The target is an XRE family transcriptional regulator from Ktedonobacterales.

Target sequence: MPRLRLRVKEVSQEKGVSIMMLSRKSYLALNTIRSIYHNPYRRVGTDTLQKLAKALEVSIFDLMEEVPDEEPGEKK

Starting nanobody, numbered sequentially along the chain: QVKLEESGGGLVQAGGSLRLSCAASGRTSSIDAMGWFRQTPGKERELVAAIFLLTGFTHYADSVKGRFTISRDNAKSTVYLQMNSLKPEDTAVYYCAAKRPPRYFDYWGPGTQVTVSS

Computed backbone of the complex, before any changes:
């Protein structure tokens, strides 16, 4: 089944925002952000996504990408 | 790359409805989301509604929740915005946009004017 993958780590790196600075700007605990960095498929509420998006100055759709399912015959 | 063509804009009385369409052509397999932004003179474009094309995940601006519905027809590479209970504040140029992972929304249609009279 297709899944949504969070790009929070990648966007933070692109913007030059450290994990500590992201925690401050988003008002989210550092452990929450570490969990998202470690597992980009982690389910995250819309409010958390909006806080991250505001802190990184992007849309919530920019923090996400759609990953299609693997089908028979695809490389892996 | 990807070309976006909007239709369905126009003039409508407050309380009325419009349905916007946006057809994508070109390398549409490279896009994972489509949506609608709107802009009034002197303001930045704001996201109105967007949808991820495979999962169907949607997000709406607070100002349009309950009144606007985004939907998709993947066979036609087309998204729709059903706009109900229109208000004069909804008057804007509406732009279709598409997103390629891992990028921002970077494909844009030419825009269609929506005008809501009181």
């Amino acid at each position: 089944m297709p899944r949504l993958r969070l790009r929070v780590k990648e966007v933070s790196q692109e913007k030059g925002v450290s994990i500590m600075m992201l925690s401050r700007k988003s008002y989210l605990a550092l452990n929450t952000i570490r969990s998202i960095y470690h597992n980009p498929y982690r389910r995250v509420g819309t409010d958390t996504l909006q806080k991250l998006a505001k802190a990184l100055e992007v849309s919530i759709f920019d923090l996400m990408e759609e990953v299609p399912d693997e089908e028979p015959g695809e490389k892996k | 790359q990807v070309k976006l063509e909007e239709s369905g804009g126009g003039l409508v009385q407050a309380g009325g409805s419009l349905r916007l369409s946006c057809a994508a052509s070109g390398r549409t397999s490279s896009i994972d989301a489509m949506g609608w932004f709107r802009q009034t003179p002197g303001k930045e474009r704001e996201l109105v509604a967007a949808i991820f094309l495979l999962t169907g995940f949607t997000h709406y601006a607070d100002s349009v929740k309950g009144r606007f519905t985004i939907s998709r027809d993947n066979a036609k590479s087309t998204v729709y915005l059903q706009m109900n209970s229109l208000k004069p504040e909804d008057t804007a140029v509406y732009y279709c946009a598409a997103k390629r992972p891992p990028r921002y929304f970077d494909y844009w249609g030419p825009g269609t004017q929506v005008t809501v009279s009181s």

All structures and effects on binding described here are computational predictions, not measurements.

## Mutant 1: L53I

L53I, in the nanobody's CDR2, was neither favored nor disfavored by the calculation. Leu53 only grazed the target's Glu66, and isoleucine did the same, so moving the side chain's branch point had little to act on. The starting design was kept.

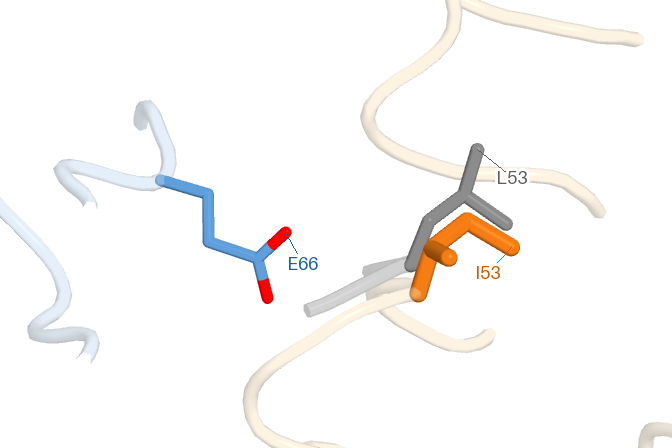
L53I beside target Glu66, with the old side chain in gray, the new one in orange and the target in blue. In every panel, a dashed line is a polar contact in that particular model; the text follows the consensus of the predictions, so the two can differ.

## Mutant 2: L53A

The calculation was also indifferent to L53A, and leucine stayed. Alanine remained at the fringe of the target's Glu66, while the neighboring binder residue Phe52 lost its contact with target Glu65. Leucine's bulk apparently contributed little.

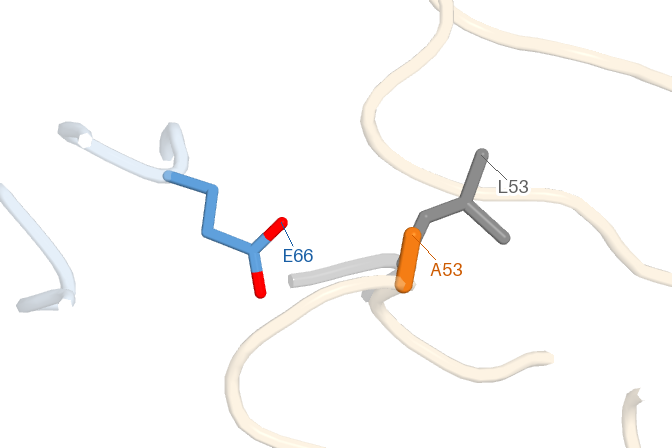
L53A with target Glu66.

## Mutant 3: F52K

F52K was disfavored and dropped. The binder's Phe52 had rested against target Leu4, Phe61, Met64, Glu65 and Glu66, whereas the lysine mutant could not be placed reliably. Despite the nearby glutamates, a flexible, charged side chain is probably a poor substitute for a ring on this partly hydrophobic patch.

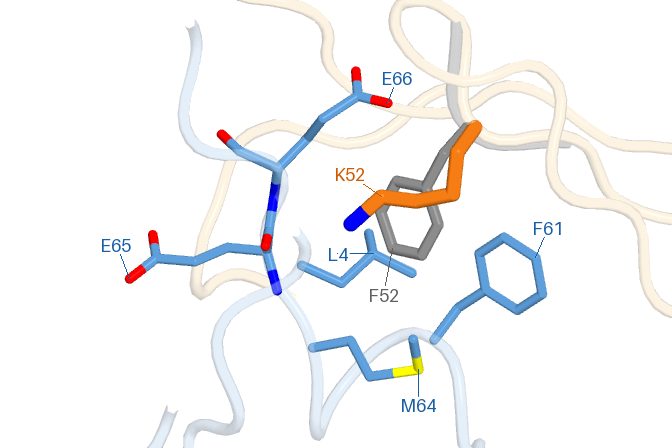
F52K laid onto the earlier design's pose, with target Leu4, Phe61, Met64, Glu65 and Glu66.

## Mutant 4: F52Y

The calculation disfavored F52Y, so Phe52 remained. Tyrosine keeps the ring and adds only a hydroxyl, yet the predicted binding mode became uncertain. Together with the lysine result, this suggests that the site around the target's Leu4, Phe61 and Met64 has little tolerance for a polar tip.

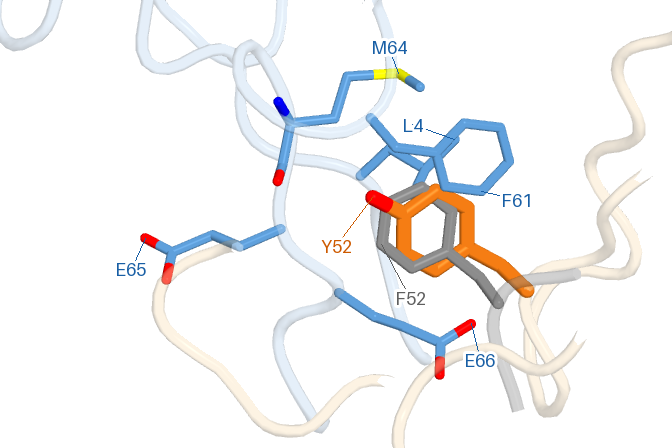
F52Y with target Leu4, Phe61, Met64, Glu65 and Glu66.

## Mutant 5: L53Y

L53Y came out about even and was not adopted. Like the smaller residues before it, tyrosine merely brushed the target's Glu66. The side chain at binder position 53 seemed to lie largely outside the interface.

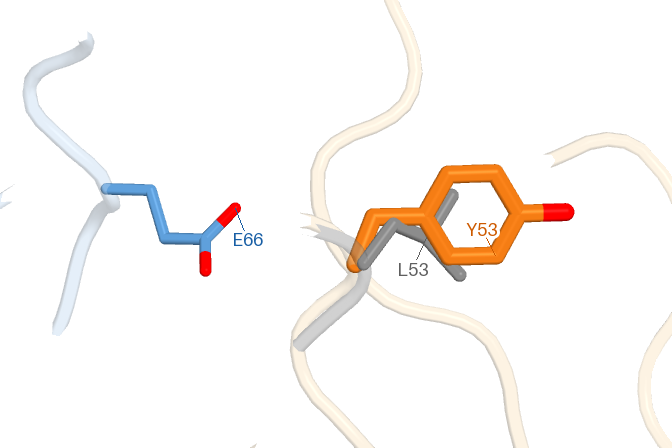
L53Y with target Glu66.

## Mutant 6: D32E

In CDR1, D32E made no real difference to the calculation, and aspartate was retained. Asp32 had packed against the target's Glu66 and hydrogen-bonded to its backbone. The longer glutamate kept that bond but brought its negative charge close to Glu66's own, with no evident net cost in this design.

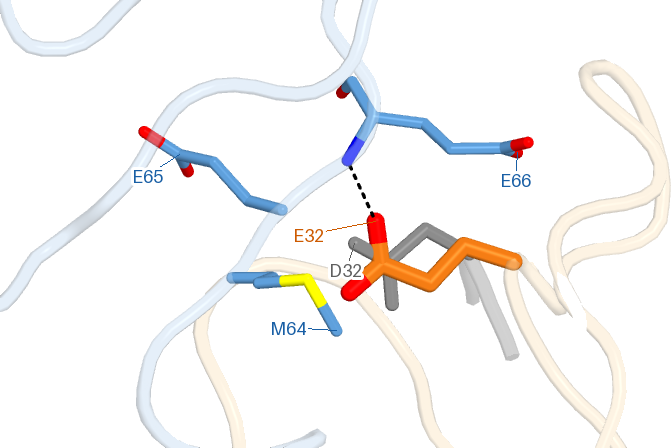
D32E with target Met64, Glu65 and Glu66.

## Mutant 7: D32Y

D32Y was disfavored by the calculation and discarded. Both acidic residues had reached the backbone of target Glu66, but tyrosine gave no dependable model of the complex. A bulky ring may be unable to make that bond in the available space.

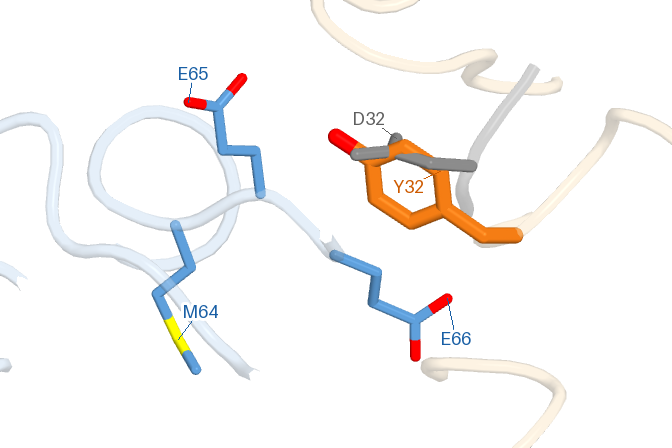
D32Y with target Met64, Glu65 and Glu66.

## Mutant 8: A50L and H59V

The CDR2 pair A50L and H59V was disfavored and left behind. The binder's Ala50 had touched target Phe61, and its His59 had lain against Gln50, Ile60 and Phe61. The mutant's placement was uncertain. Leucine may have crowded Phe61, or valine may have fallen short of histidine's reach, but the two effects cannot be separated.

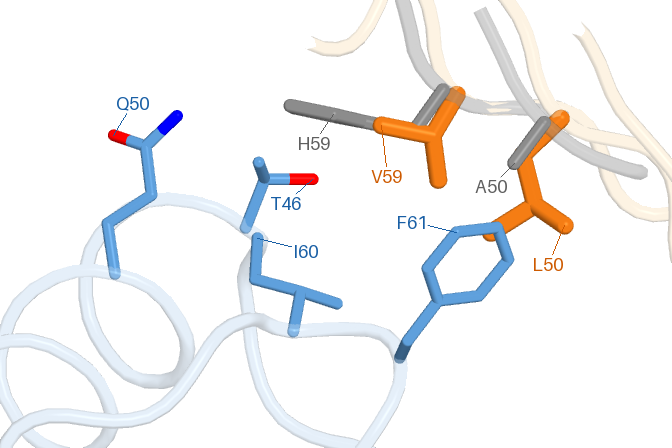
A50L and H59V with target Thr46, Gln50, Ile60 and Phe61.

## Mutant 9: P102V

P102V, in CDR3, was favored by the calculation and became the best design so far. Valine kept proline's packing and backbone hydrogen bond with target Arg7. The gain appeared farther along the loop, where the backbone of the binder's Phe105 now bonded to target Asp62. Removing proline's ring may have let the loop settle more comfortably.

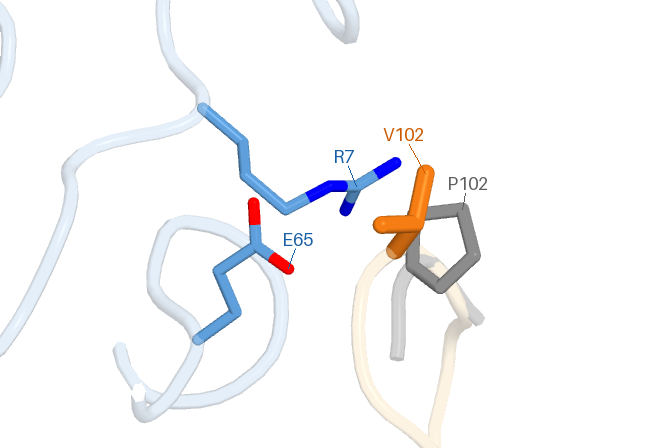
P102V with target Arg7 and Glu65.

## Mutant 10: Y104L

Compared with the Val102 design, Y104L was disfavored, so tyrosine stayed. Tyr104 had hydrogen-bonded to target Glu14 and packed against Val58 and Asp62. Leucine, shorter and without a hydroxyl, kept only the Asp62 contact. The binder's Asp32 also let go of target Glu66, and its Lys99 lost a bond to the backbone of target Met64, suggesting that Tyr104 helped steady the wider interface.

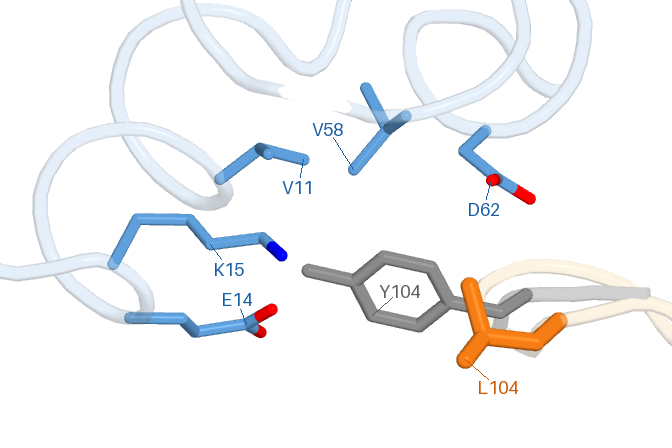
Y104L with target Val11, Glu14, Lys15, Val58 and Asp62.

## Mutant 11: T55I and V102A

The calculation favored T55I and V102A together, and both were carried forward. The binder's Ile55 gave up threonine's side-chain hydrogen bond to target Glu66 but kept the backbone one, and packed against Arg3 as well as Pro2, Leu4 and Glu66. Ala102 no longer packed against target Arg7, but its backbone bonded to both Arg7 and Glu65. The more hydrophobic contact at 55, the added backbone bond at 102, or both could account for the gain.

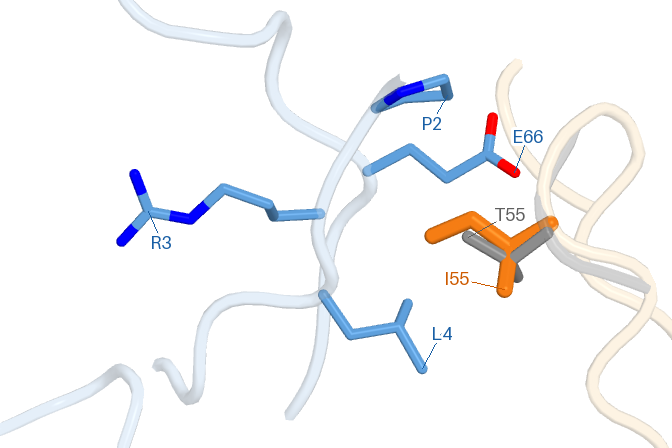
T55I with target Pro2, Arg3, Leu4 and Glu66.

## Mutant 12: R103P

R103P was strongly disfavored against the new best design so far and was dropped. The binder's Arg103 had made only glancing contact with target Arg7 and Asp62, so lost contacts hardly explain why no reliable complex emerged. Proline restricts the backbone and removes its amide hydrogen, which may have distorted CDR3 between Ala102 and Tyr104.

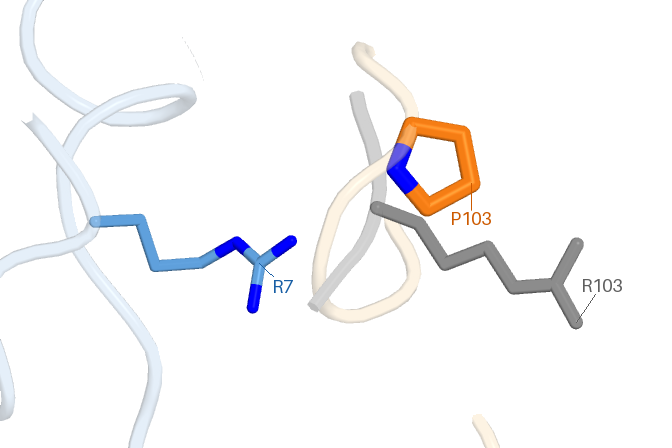
R103P with target Arg7.

## Mutant 13: D32E

D32E, now in the design carrying Ile55 and Ala102, was strongly disfavored, and Asp32 stayed. Glutamate again bonded to the backbone of target Glu66 with the two negative charges close together, and this time it also touched Glu65. Elsewhere, the binder's Lys99 came near the like-charged target Arg7, Ile55 lost target Arg3, and framework Phe37 met target Ser59.

Charge repulsion may have contributed, though the contacts do not fully explain the size of the drop. A mutation that is neutral in one design need not be neutral in the next.

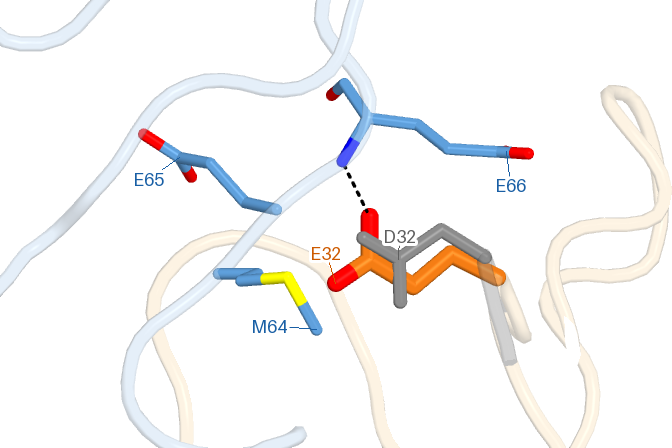
D32E with target Met64, Glu65 and Glu66.

## Mutant 14: A50I and H59V

The calculation strongly disfavored A50I with H59V, and neither was kept. As with the earlier pair, two binder residues bordering target Phe61 were replaced and the binding mode became uncertain. Both pairs enlarged Ala50 and both contained H59V, so either change could be responsible.

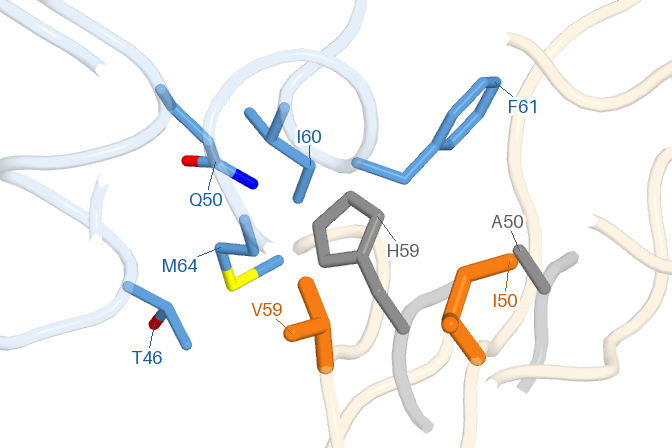
A50I and H59V with target Thr46, Gln50, Ile60, Phe61 and Met64.

## Mutant 15: K99W

K99W, in CDR3, was heavily disfavored and discarded. Lys99 had done two jobs, lying against target Phe61 and hydrogen-bonding to the backbone of Met64. Tryptophan yielded no trustworthy placement, perhaps because its broad, rigid ring cannot imitate a slender chain with a polar end.

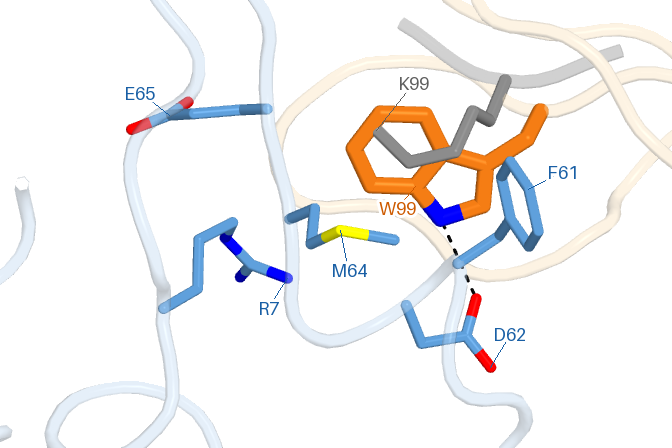
K99W with target Arg7, Phe61, Asp62, Met64 and Glu65.

## Mutant 16: L54N

L54N, in CDR2, was favored by the calculation and became the best design so far. Leu54 had packed against target Pro2 and Glu66, with a backbone hydrogen bond to Glu66. Asparagine lost Pro2, kept the Glu66 contacts and added a side-chain hydrogen bond to that residue. A neutral polar amide plausibly suits this acidic neighbor better than leucine does.

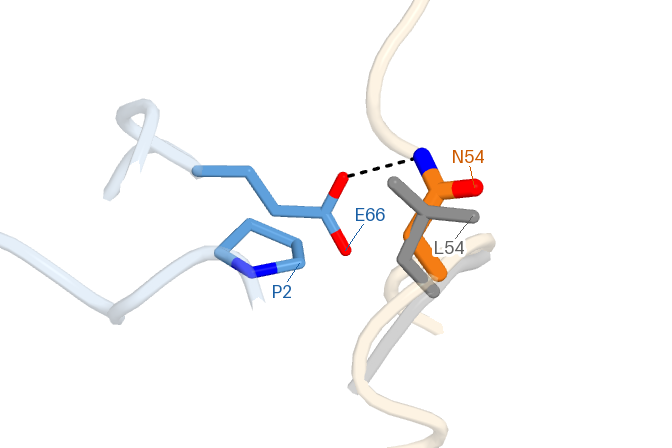
L54N with target Pro2 and Glu66.

## Mutant 17: I55V

I55V was neither favored nor disfavored, leaving isoleucine in place. Valine preserved the packing against target Pro2, Arg3, Leu4 and Glu66, along with the backbone bond to Glu66. Isoleucine's extra carbon seemed dispensable.

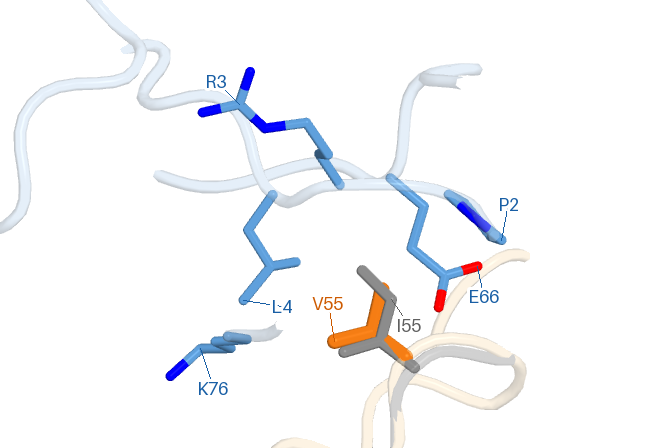
I55V with target Pro2, Arg3, Leu4, Glu66 and Lys76.

## What the target wants from a binder

The best design overall was mutant 16, which differed from the start by L54N, T55I and P102A. The calculation favored it by a wide margin over the starting nanobody and gave it a confident interface.

Final sequence: QVKLEESGGGLVQAGGSLRLSCAASGRTSSIDAMGWFRQTPGKERELVAAIFLNIGFTHYADSVKGRFTISRDNAKSTVYLQMNSLKPEDTAVYYCAAKRPARYFDYWGPGTQVTVSS

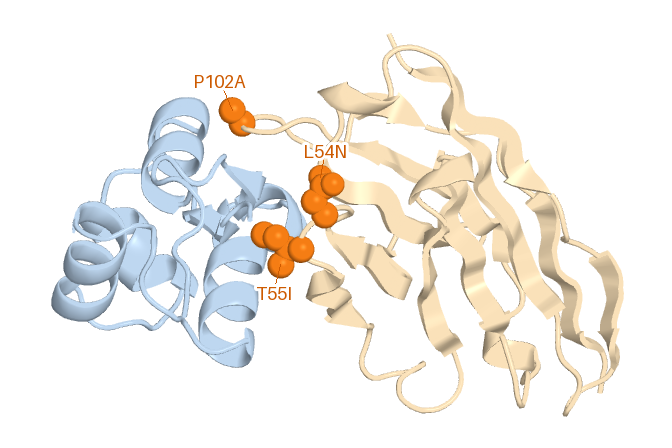
The final complex, with the target in pale blue, the binder in pale orange and the side chains that differ from the start as orange spheres.

The predictions favor a close, largely hydrophobic fit around the target's Phe61 and neighboring Leu4 and Met64. The binder's Ala33, Ala50, Phe52, Phe57, His59, Lys99 and Phe105 all met Phe61. Phenylalanine was preferred at 52, lysine at 99, and alanine with histidine at 50 and 59, although those two were only changed together.

Around that core, the predictions favor hydrogen bonds. Target Glu66 was served by the binder's short Asp32, polar Asn54 and the backbone at positions 54 and 55. Isoleucine or valine at 55 covered target Pro2, Arg3 and Leu4. In CDR3, a small non-proline residue at 102 went with backbone bonds to target Arg7, Glu65 and Asp62, while Tyr104 supplied a ring for Val11 and Val58 and a hydroxyl for Glu14. Binder position 53 accepted every residue tried.

On these predictions, a binder should avoid polar tips at 52, bulky rings at 32 or 99, a longer acid at 32, proline at 102 or 103, and the loss of tyrosine at 104.